Side-chain swaps in a minibinder against a bacterial tyrosine phosphatase domain

The binder covered a patch of the target made mostly of loops, where arginines and aspartates surrounded a few small hydrophobic spots. The target was a tyrosine specific protein phosphatases domain-containing protein from Pseudomonadota, and the binder was an 83-residue helical design that made most of its contacts through its second helix. All structures and binding outcomes here were computed, not measured in a lab.

Target sequence: MVAAEIYWIPEAVGGRLGVMARPRSDDWLSDEVASWRAAGVGLVVSLLEPSEVRELRLSEEEPLCRDNGIDFVSFPVADRGVPSSVRAAEKLVMRIESDLRSGAAIAIHCRAGIGRSALLAACILKYQGLPEREIFSSISRARGVACPDTEAQIRWVKDFPIRRADV

Starting binder: MSEEEELAALEARIREYEARLRRYRAQIVAAARDLQREAENGGSHSNSLLYEALIDYREDSESLARVRARYRALRRRVRRRRR

Here is the predicted structure of the unmutated complex.
């Protein structure tokens, strides 16, 4: 069995936050999910669009996660794109940050774990207060390649609002 | 399903994977040429499209190998019974 390669971001506060490529599908998929459980993952966030889920034959990812005690969130983002709703992204970031504070391990994937996944991870690190100049360098160091894909993704993170209930 | 129908289904899957692998190879070449052009112009950008195509190519290559093995095993079994 080939273990999933999760690129953990040490700068994330609390539990563990990682990015990864999409899982292999079909006969491989149950082994991929089992390896996430063995790594202690409690939440998987998929940024794949429905058309990508169909193309890649990943419709069984969510039920397999739940059968293995892994919570699953689908948050579609267009490839090389940005989230369509700032409010929805804020809610997701706040949920993930809450899980991190509880000690959870969270894995985020898109297709390659470089663009869309780095965008969401960057929003979480920004929410946690990591200095802006360190956000993408931290993720790029963890992933081993320059992240994210596009200038639009970088700008979106720069404009992403920070709301914290620490008052 | 008859063994002949199973062989035909496996053949169709093989053709599908072969076609997908040809497309991914073309995508890999295109993405690599873009990266080379960017490097020659002094650019330094992530090329996630190259990584995406490589990931997809690797999976389909592994899956094709499995389907081909199933096909060969079934074909040998059918030929033994019809000899």
């Amino acid at each position: 069995m080939v273990a999933a390669e999760i690129y953990w971001i040490p700068e994330a506060v609390g539990g563990r936050l990682g990015v990864m490529a999409r899982p292999r599908s079909d006969d491989w998929l149950s082994d991929e999910v089992a390896s996430w459980r063995a790594a202690g993952v409690g939440l998987v966030v998929s940024l794949l669009e429905p058309s990508e889920v169909r193309e890649l034959r990943l419709s069984e990812e969510e039920p397999l996660c739940r059968d293995n005690g892994i919570d699953f969130v689908s948050f579609p983002v267009a490839d090389r794109g940005v989230p369509s709703s700032v409010r929805a992204a804020e809610k997701l970031v706040m949920r993930i940050e809450s899980d991190l504070r509880s000690g959870a391990a969270i894995a985020i994937h898109c297709r390659a774990g470089i663009g869309r996944s780095a965008l969401l991870a960057a929003c979480i690190l920004k929410y946690q207060g990591l200095p802006e100049r360190e956000i993408f360098s931290s993720i790029s160091r963890a992933r081993g390649v320059a992240c994210p894909d596009t200038e639009a993704q970088i700008r979106w993170v720069k404009d992403f609002p920070i709301r914290r209930a620490d008052v | 399903m008859s063994e002949e129908e199973e062989l035909a289904a496996l053949e169709a899957r093989i053709r599908e994977y072969e076609a997908r692998l040809r497309r991914y190879r073309a995508q890999i070449v295109a993405a690599a040429r873009d990266l080379q052009r960017e490097a020659e112009n002094g650019g330094s950008h992530s090329n996630s499209l190259l990584y995406e195509a490589l990931i997809d190519y690797r999976e389909d290559s592994e899956s094709l190998a499995r389907v081909r093995a199933r096909y060969r095993a079934l074909r040998r079994r059918v030929r033994r019974r019809r000899r």

Each mutant was built on and compared with the best design so far, which I call the template. Swaps are always in the binder, and target residues are marked as such.

The first mutant combined E16Y and S44R, at positions that had no steady hold on the target. With these swaps, binding was likely to be better, and the mutant became the template. R44 hydrogen-bonded to the backbone of target P148, while binder S46 and R58 picked up target D149 and E5, respectively. Y16 made no lasting contact, so the long reach of arginine seemed the likelier help.

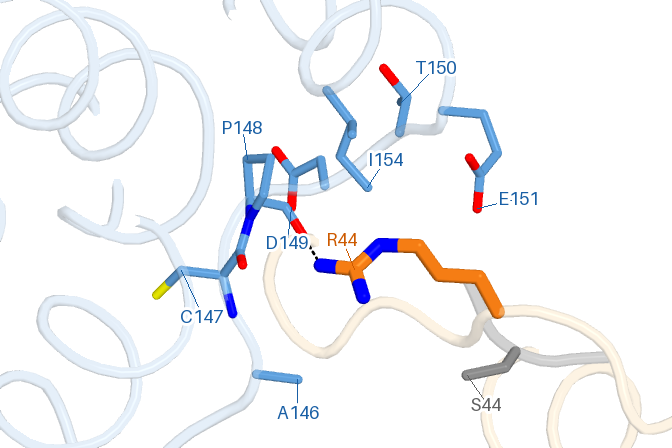
S44R near target P148, D149 and E151, with the old binder laid onto the new pose, the old side chain gray, the new one orange and target residues blue. These views use one predicted model apiece and draw its polar contacts as dashes; the text follows the consensus of the predictions, so the two can differ.

Next came S48D, E52R, R58N and E59I. S48 had hydrogen-bonded to target R80 and D149, E52 had lain against target R111, R58 had paired with target E5, and E59 with target R22 and R57. The swaps left a weaker predicted binder. The pose shifted, I59 rested on target R22 and R24, and N58 lost its partner. D48 and R52 formed salt bridges with target R80 and D79 but sat near the like charges of target D149 and R111, so repulsion may have offset the attraction.

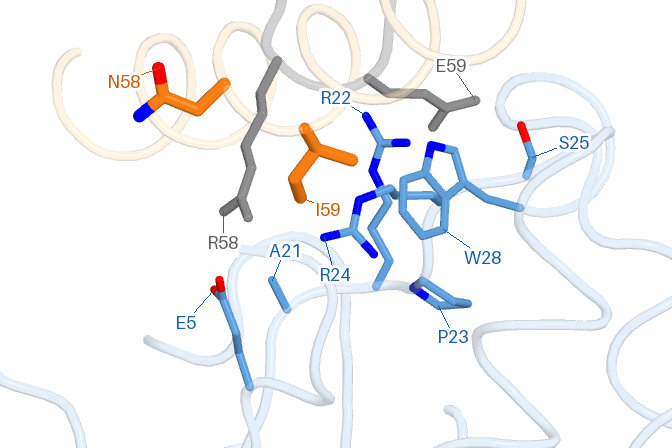
E59I and R58N, with target E5, R22 and R24.

R44F and E62A replaced the arginine bonded to target P148 and a glutamate that paired with target R24 and leaned on target W28. They yielded a binder predicted to grip less firmly than the template. F44 found no steady contact and A62 kept only W28. Either lost polar interaction could have been responsible.

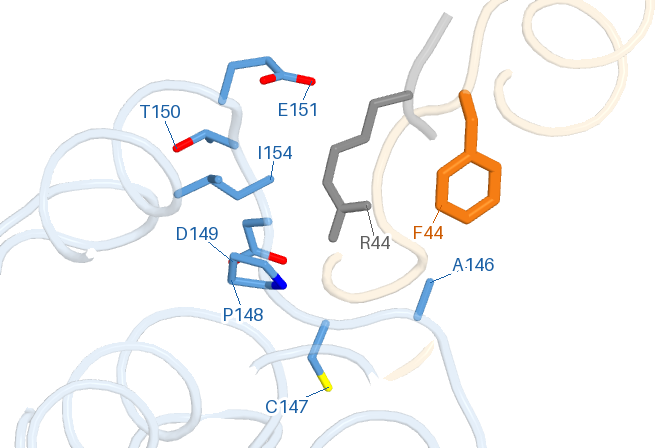
R44F beside target P148, D149 and E151.

L49F, Y51S and I55N changed a leucine that grazed target R80, a tyrosine lying on target I114 and V145, and an isoleucine nestled against target A21, R22 and A112. Next to the template, this mutant was predicted to bind far worse, and it could not be placed reliably. Small polar groups at 51 and 55 probably covered the hydrophobic spots poorly.

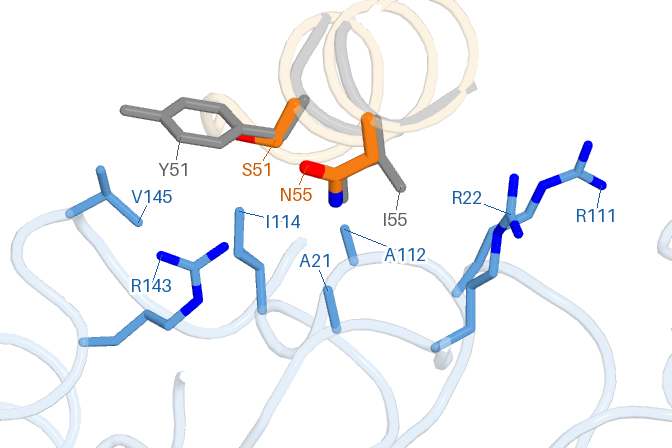
I55N and Y51S near target A112, I114 and V145, with the mutant laid onto the template's pose.

R44E, S46N and E52L altered the residues touching target P148, D149 and R111, respectively. Modelled binding moved sharply downward, leaving no trustworthy pose. A glutamate at 44 might have been repelled by target D149 and E151, but the other swaps could also have contributed.

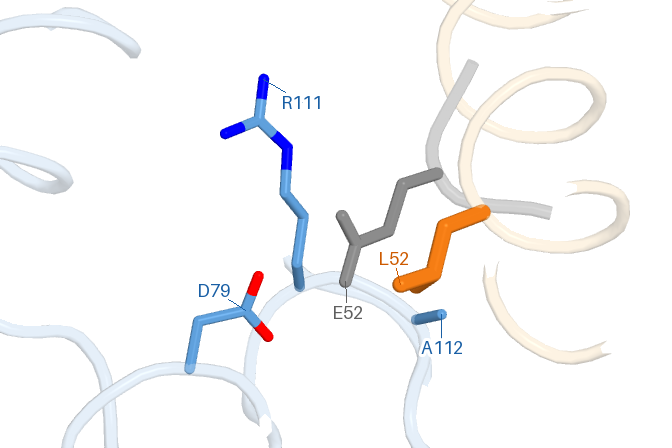
E52L with target D79, R111 and A112.

R20M and Y51I removed an arginine close to the like-charged target R57 and the ring lying on target I114 and V145. The prediction was that they weakened binding. M20 made no steady contact, I51 still touched both hydrophobic residues, and binder Y16 and Y17 gained hydrogen bonds. The contacts did not explain the decline.

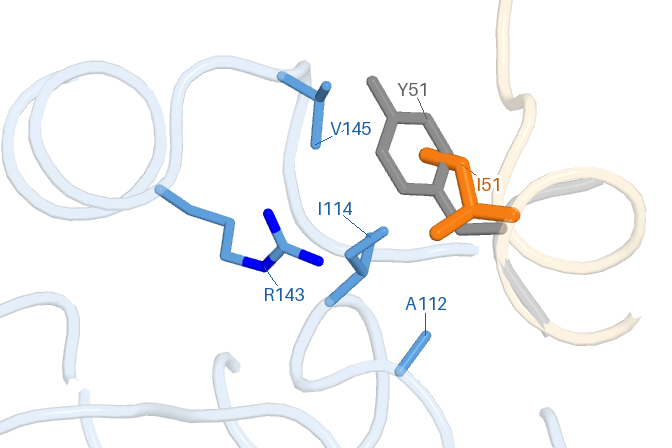
Y51I beside target I114 and V145.

R20Y, S46T, D56F and E62T came together. R20 had been near target R57, S46 had bonded to target D149, D56 had paired with target R22 and R111, and E62 with target R24. Binding was expected to be much poorer, and no dependable pose emerged. Removing acids that faced arginines was a plausible cause, especially with a bulky ring put in at 56.

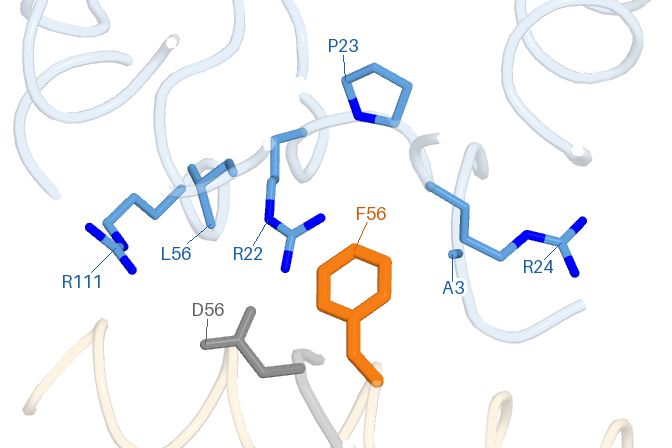
D56F with target R22, R24 and R111.

R44S, E52Q, I55V and E62H changed the residues meeting target P148, R111, A112 and R24, respectively. They left a much weaker predicted binder whose placement was uncertain. A shorter reach at 44, less hydrophobic bulk at 55 and the missing acid at 62 may have added up.

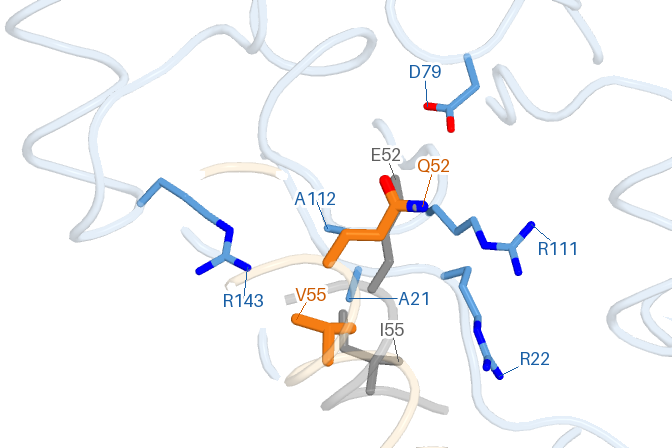
I55V and E52Q near target A21, R111 and A112.

Another mutant carried H45E, E59I and E62D. H45 had no steady partner, E59 had bonded to target R22, S25 and R57 while sitting near the acidic target D26, and E62 had touched target R24 and W28. This yielded a firmer predicted grip and became the template. The pose shifted, with I59 on target R22 and R24, D62 keeping its salt bridge and adding a backbone hydrogen bond to target W28, and E45 still unengaged. On the first helix, R13 reached target D26 and Y16 the backbone of target E55, although R44 and S46 lost their hydrogen bonds. Isoleucine can pack on the carbon stems of arginines, which may have helped, but E59I had also appeared in a weaker mutant, so its company seemed to matter.

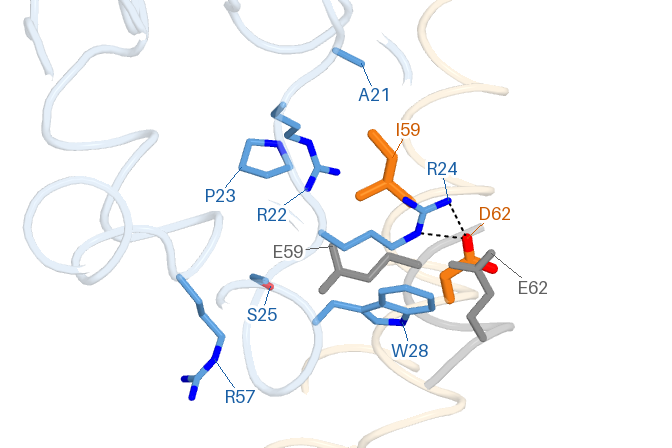
E59I and E62D with target R22, R24 and W28.

Y16H, R20W, R58W and R70K followed. In the template, Y16 had touched target E55 and R57, while R20, R58 and R70 had formed salt bridges with target E55, E5 and D27, respectively. This mutant was computed to bind far worse. The pose moved, H16 lost the hydrogen bond, W20 merely rested on target E55, and W58 found no partner, while K70 kept its bridge. The bulky tryptophans may have disturbed the fit, since neither could replace an ion pair.

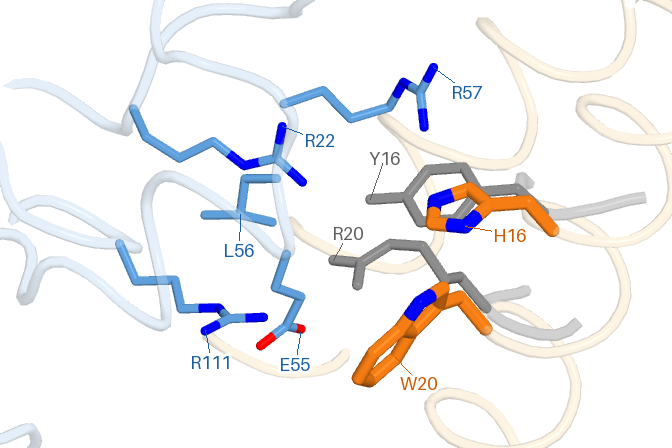
R20W and Y16H near target E55 and R57.

Y16R, R20L, I59L and R70K revisited the contacts with target E55, R57 and D27, along with the packing on target R22 and R24. Modelled binding moved neither up nor down to any real degree, so the template stayed. L59 and K70 did the jobs of their predecessors, R16 sat near the like-charged target R57, and L20 lost touch. Binder S48 gained a hydrogen bond to target R80. The bonds to target E55 appeared dispensable.

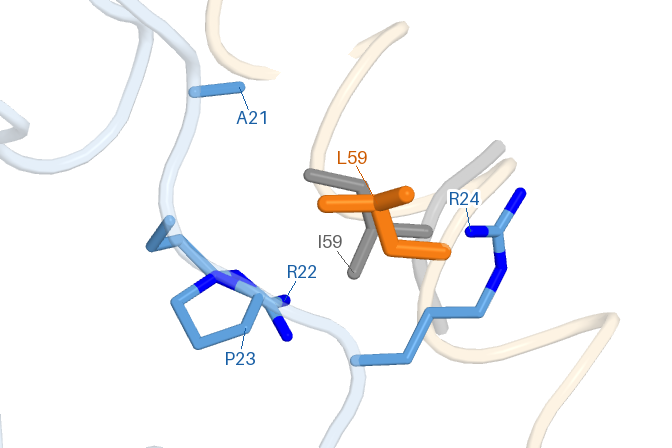
I59L with target R22 and R24.

R20K, E52V and R58A replaced residues that had paired with target E55, R80 and E5, respectively, with E52 also touching target A112 and lying near target D149. The prediction was that binding remained about the same, and the template was kept. K20 preserved its bridge, V52 stayed on target A112, and A58 made no steady contact. Neither charge at 52 or 58 looked essential, perhaps because E52 had been repelled as well as attracted.

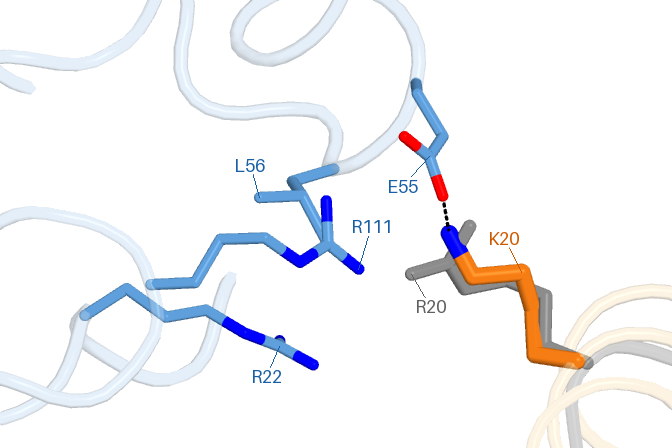
R20K beside target E55 and R111.

D56T and S63Y changed the acid paired with target R22 and R111 and a serine bonded to the backbone of target S25. Binding was likely to be far poorer, with no reliable pose. As with D56F, the arginines lost a countercharge, though crowding by the tyrosine was another possibility.

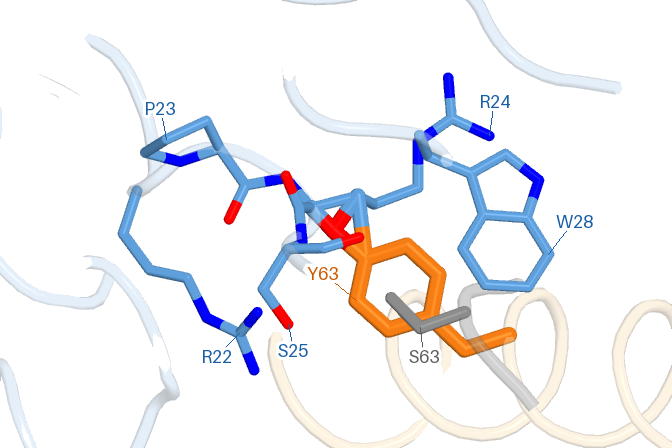
S63Y near target R24, S25 and W28.

G43A, L49R, E52Q and D56E were then tried. G43 had no steady contact, L49 had brushed target R80, E52 had sat between target R80 and D149, and D56 had paired with target R22 and R111. The swaps left a stronger predicted binder, which became the template. E56 kept those bridges, Q52 stayed on target A112, R49 lay against target R80 despite their like charges, and A43 stayed clear. Binder R44 now packed on target D149 and T150 and paired with target E151. That anchor, relief of repulsion at 52 or alanine's preference for helices could have helped, but none was tested alone.

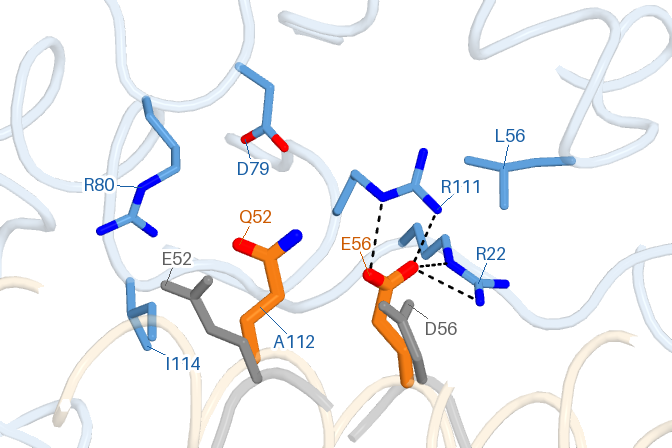
E52Q and D56E with target R22, R80, R111 and A112.

R13E, R49I, S63E and R66E came next. R13 had paired with target D26, R49 had leaned on target R80, S63 had skimmed target R24 and S25, and R66 had touched target D27, W28 and D31. They yielded a far looser predicted grip and no credible pose. The new glutamates were probably repelled by this aspartate-rich stretch.

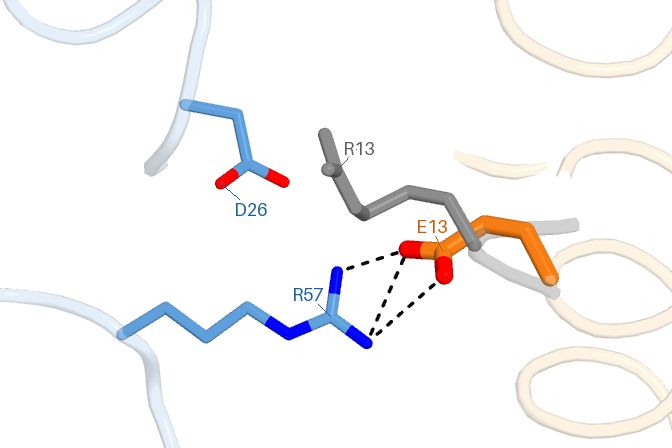
R13E beside target D26 and R57.

R44N, I55V, D60W and R66M changed residues that had paired with target E151, packed on target A112, paired with target R22 and paired with target D31, respectively. Next to the template, this mutant was predicted to bind far worse. N44 lost contact, V55 still met target A112, W60 rested on target L56, and M66 kept only its packing on target D27 and W28. Packing apparently could not make up for the lost salt bridges.

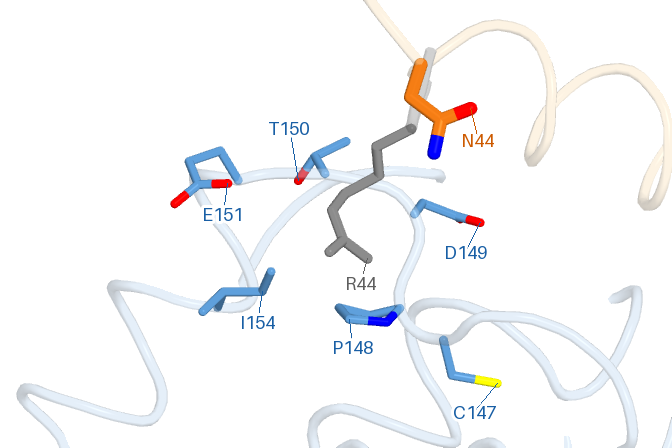
R44N near target D149, T150 and E151.

The best design overall carried E16Y, G43A, S44R, H45E, L49R, E52Q, D56E, E59I and E62D. It was predicted to bind far better than the start, with a confidently modelled interface.

Final binder: MSEEEELAALEARIRYYEARLRRYRAQIVAAARDLQREAENGARESNSRLYQALIEYRIDSDSLARVRARYRALRRRVRRRRR

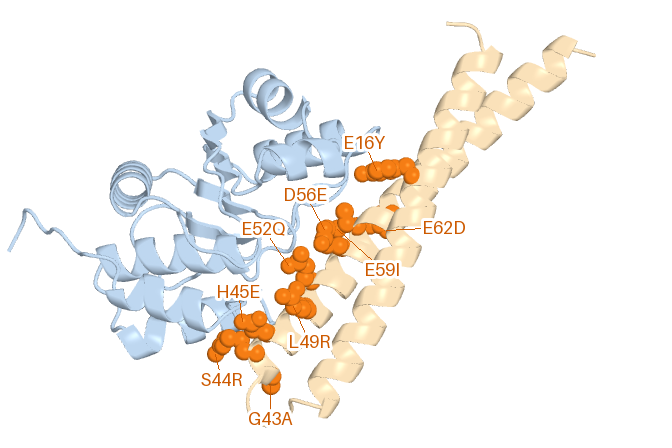
The final complex, with the target pale blue, the binder pale orange and side chains that differ from the start as orange spheres.

Since swaps always came in groups, what this target wanted is an inference. The predictions favored acids at binder positions 56, 60 and 62, facing target R22, R111 and R24, and arginines at 13, 44 and 66, reaching target D26, E151 and D31. Between those charges they favored tyrosine at 51 on target V145, isoleucine at 55 on target A112, and isoleucine or leucine at 59 on target R22 and R24. Position 52 could be neutral, 70 accepted lysine, and 16, 20 and 58 tolerated some changes. The predictions argued against removing the acid at 56 or 62, shrinking 51 or 55, adding tryptophans at 20, 58 or 60, and pointing glutamates at the target's acidic patches.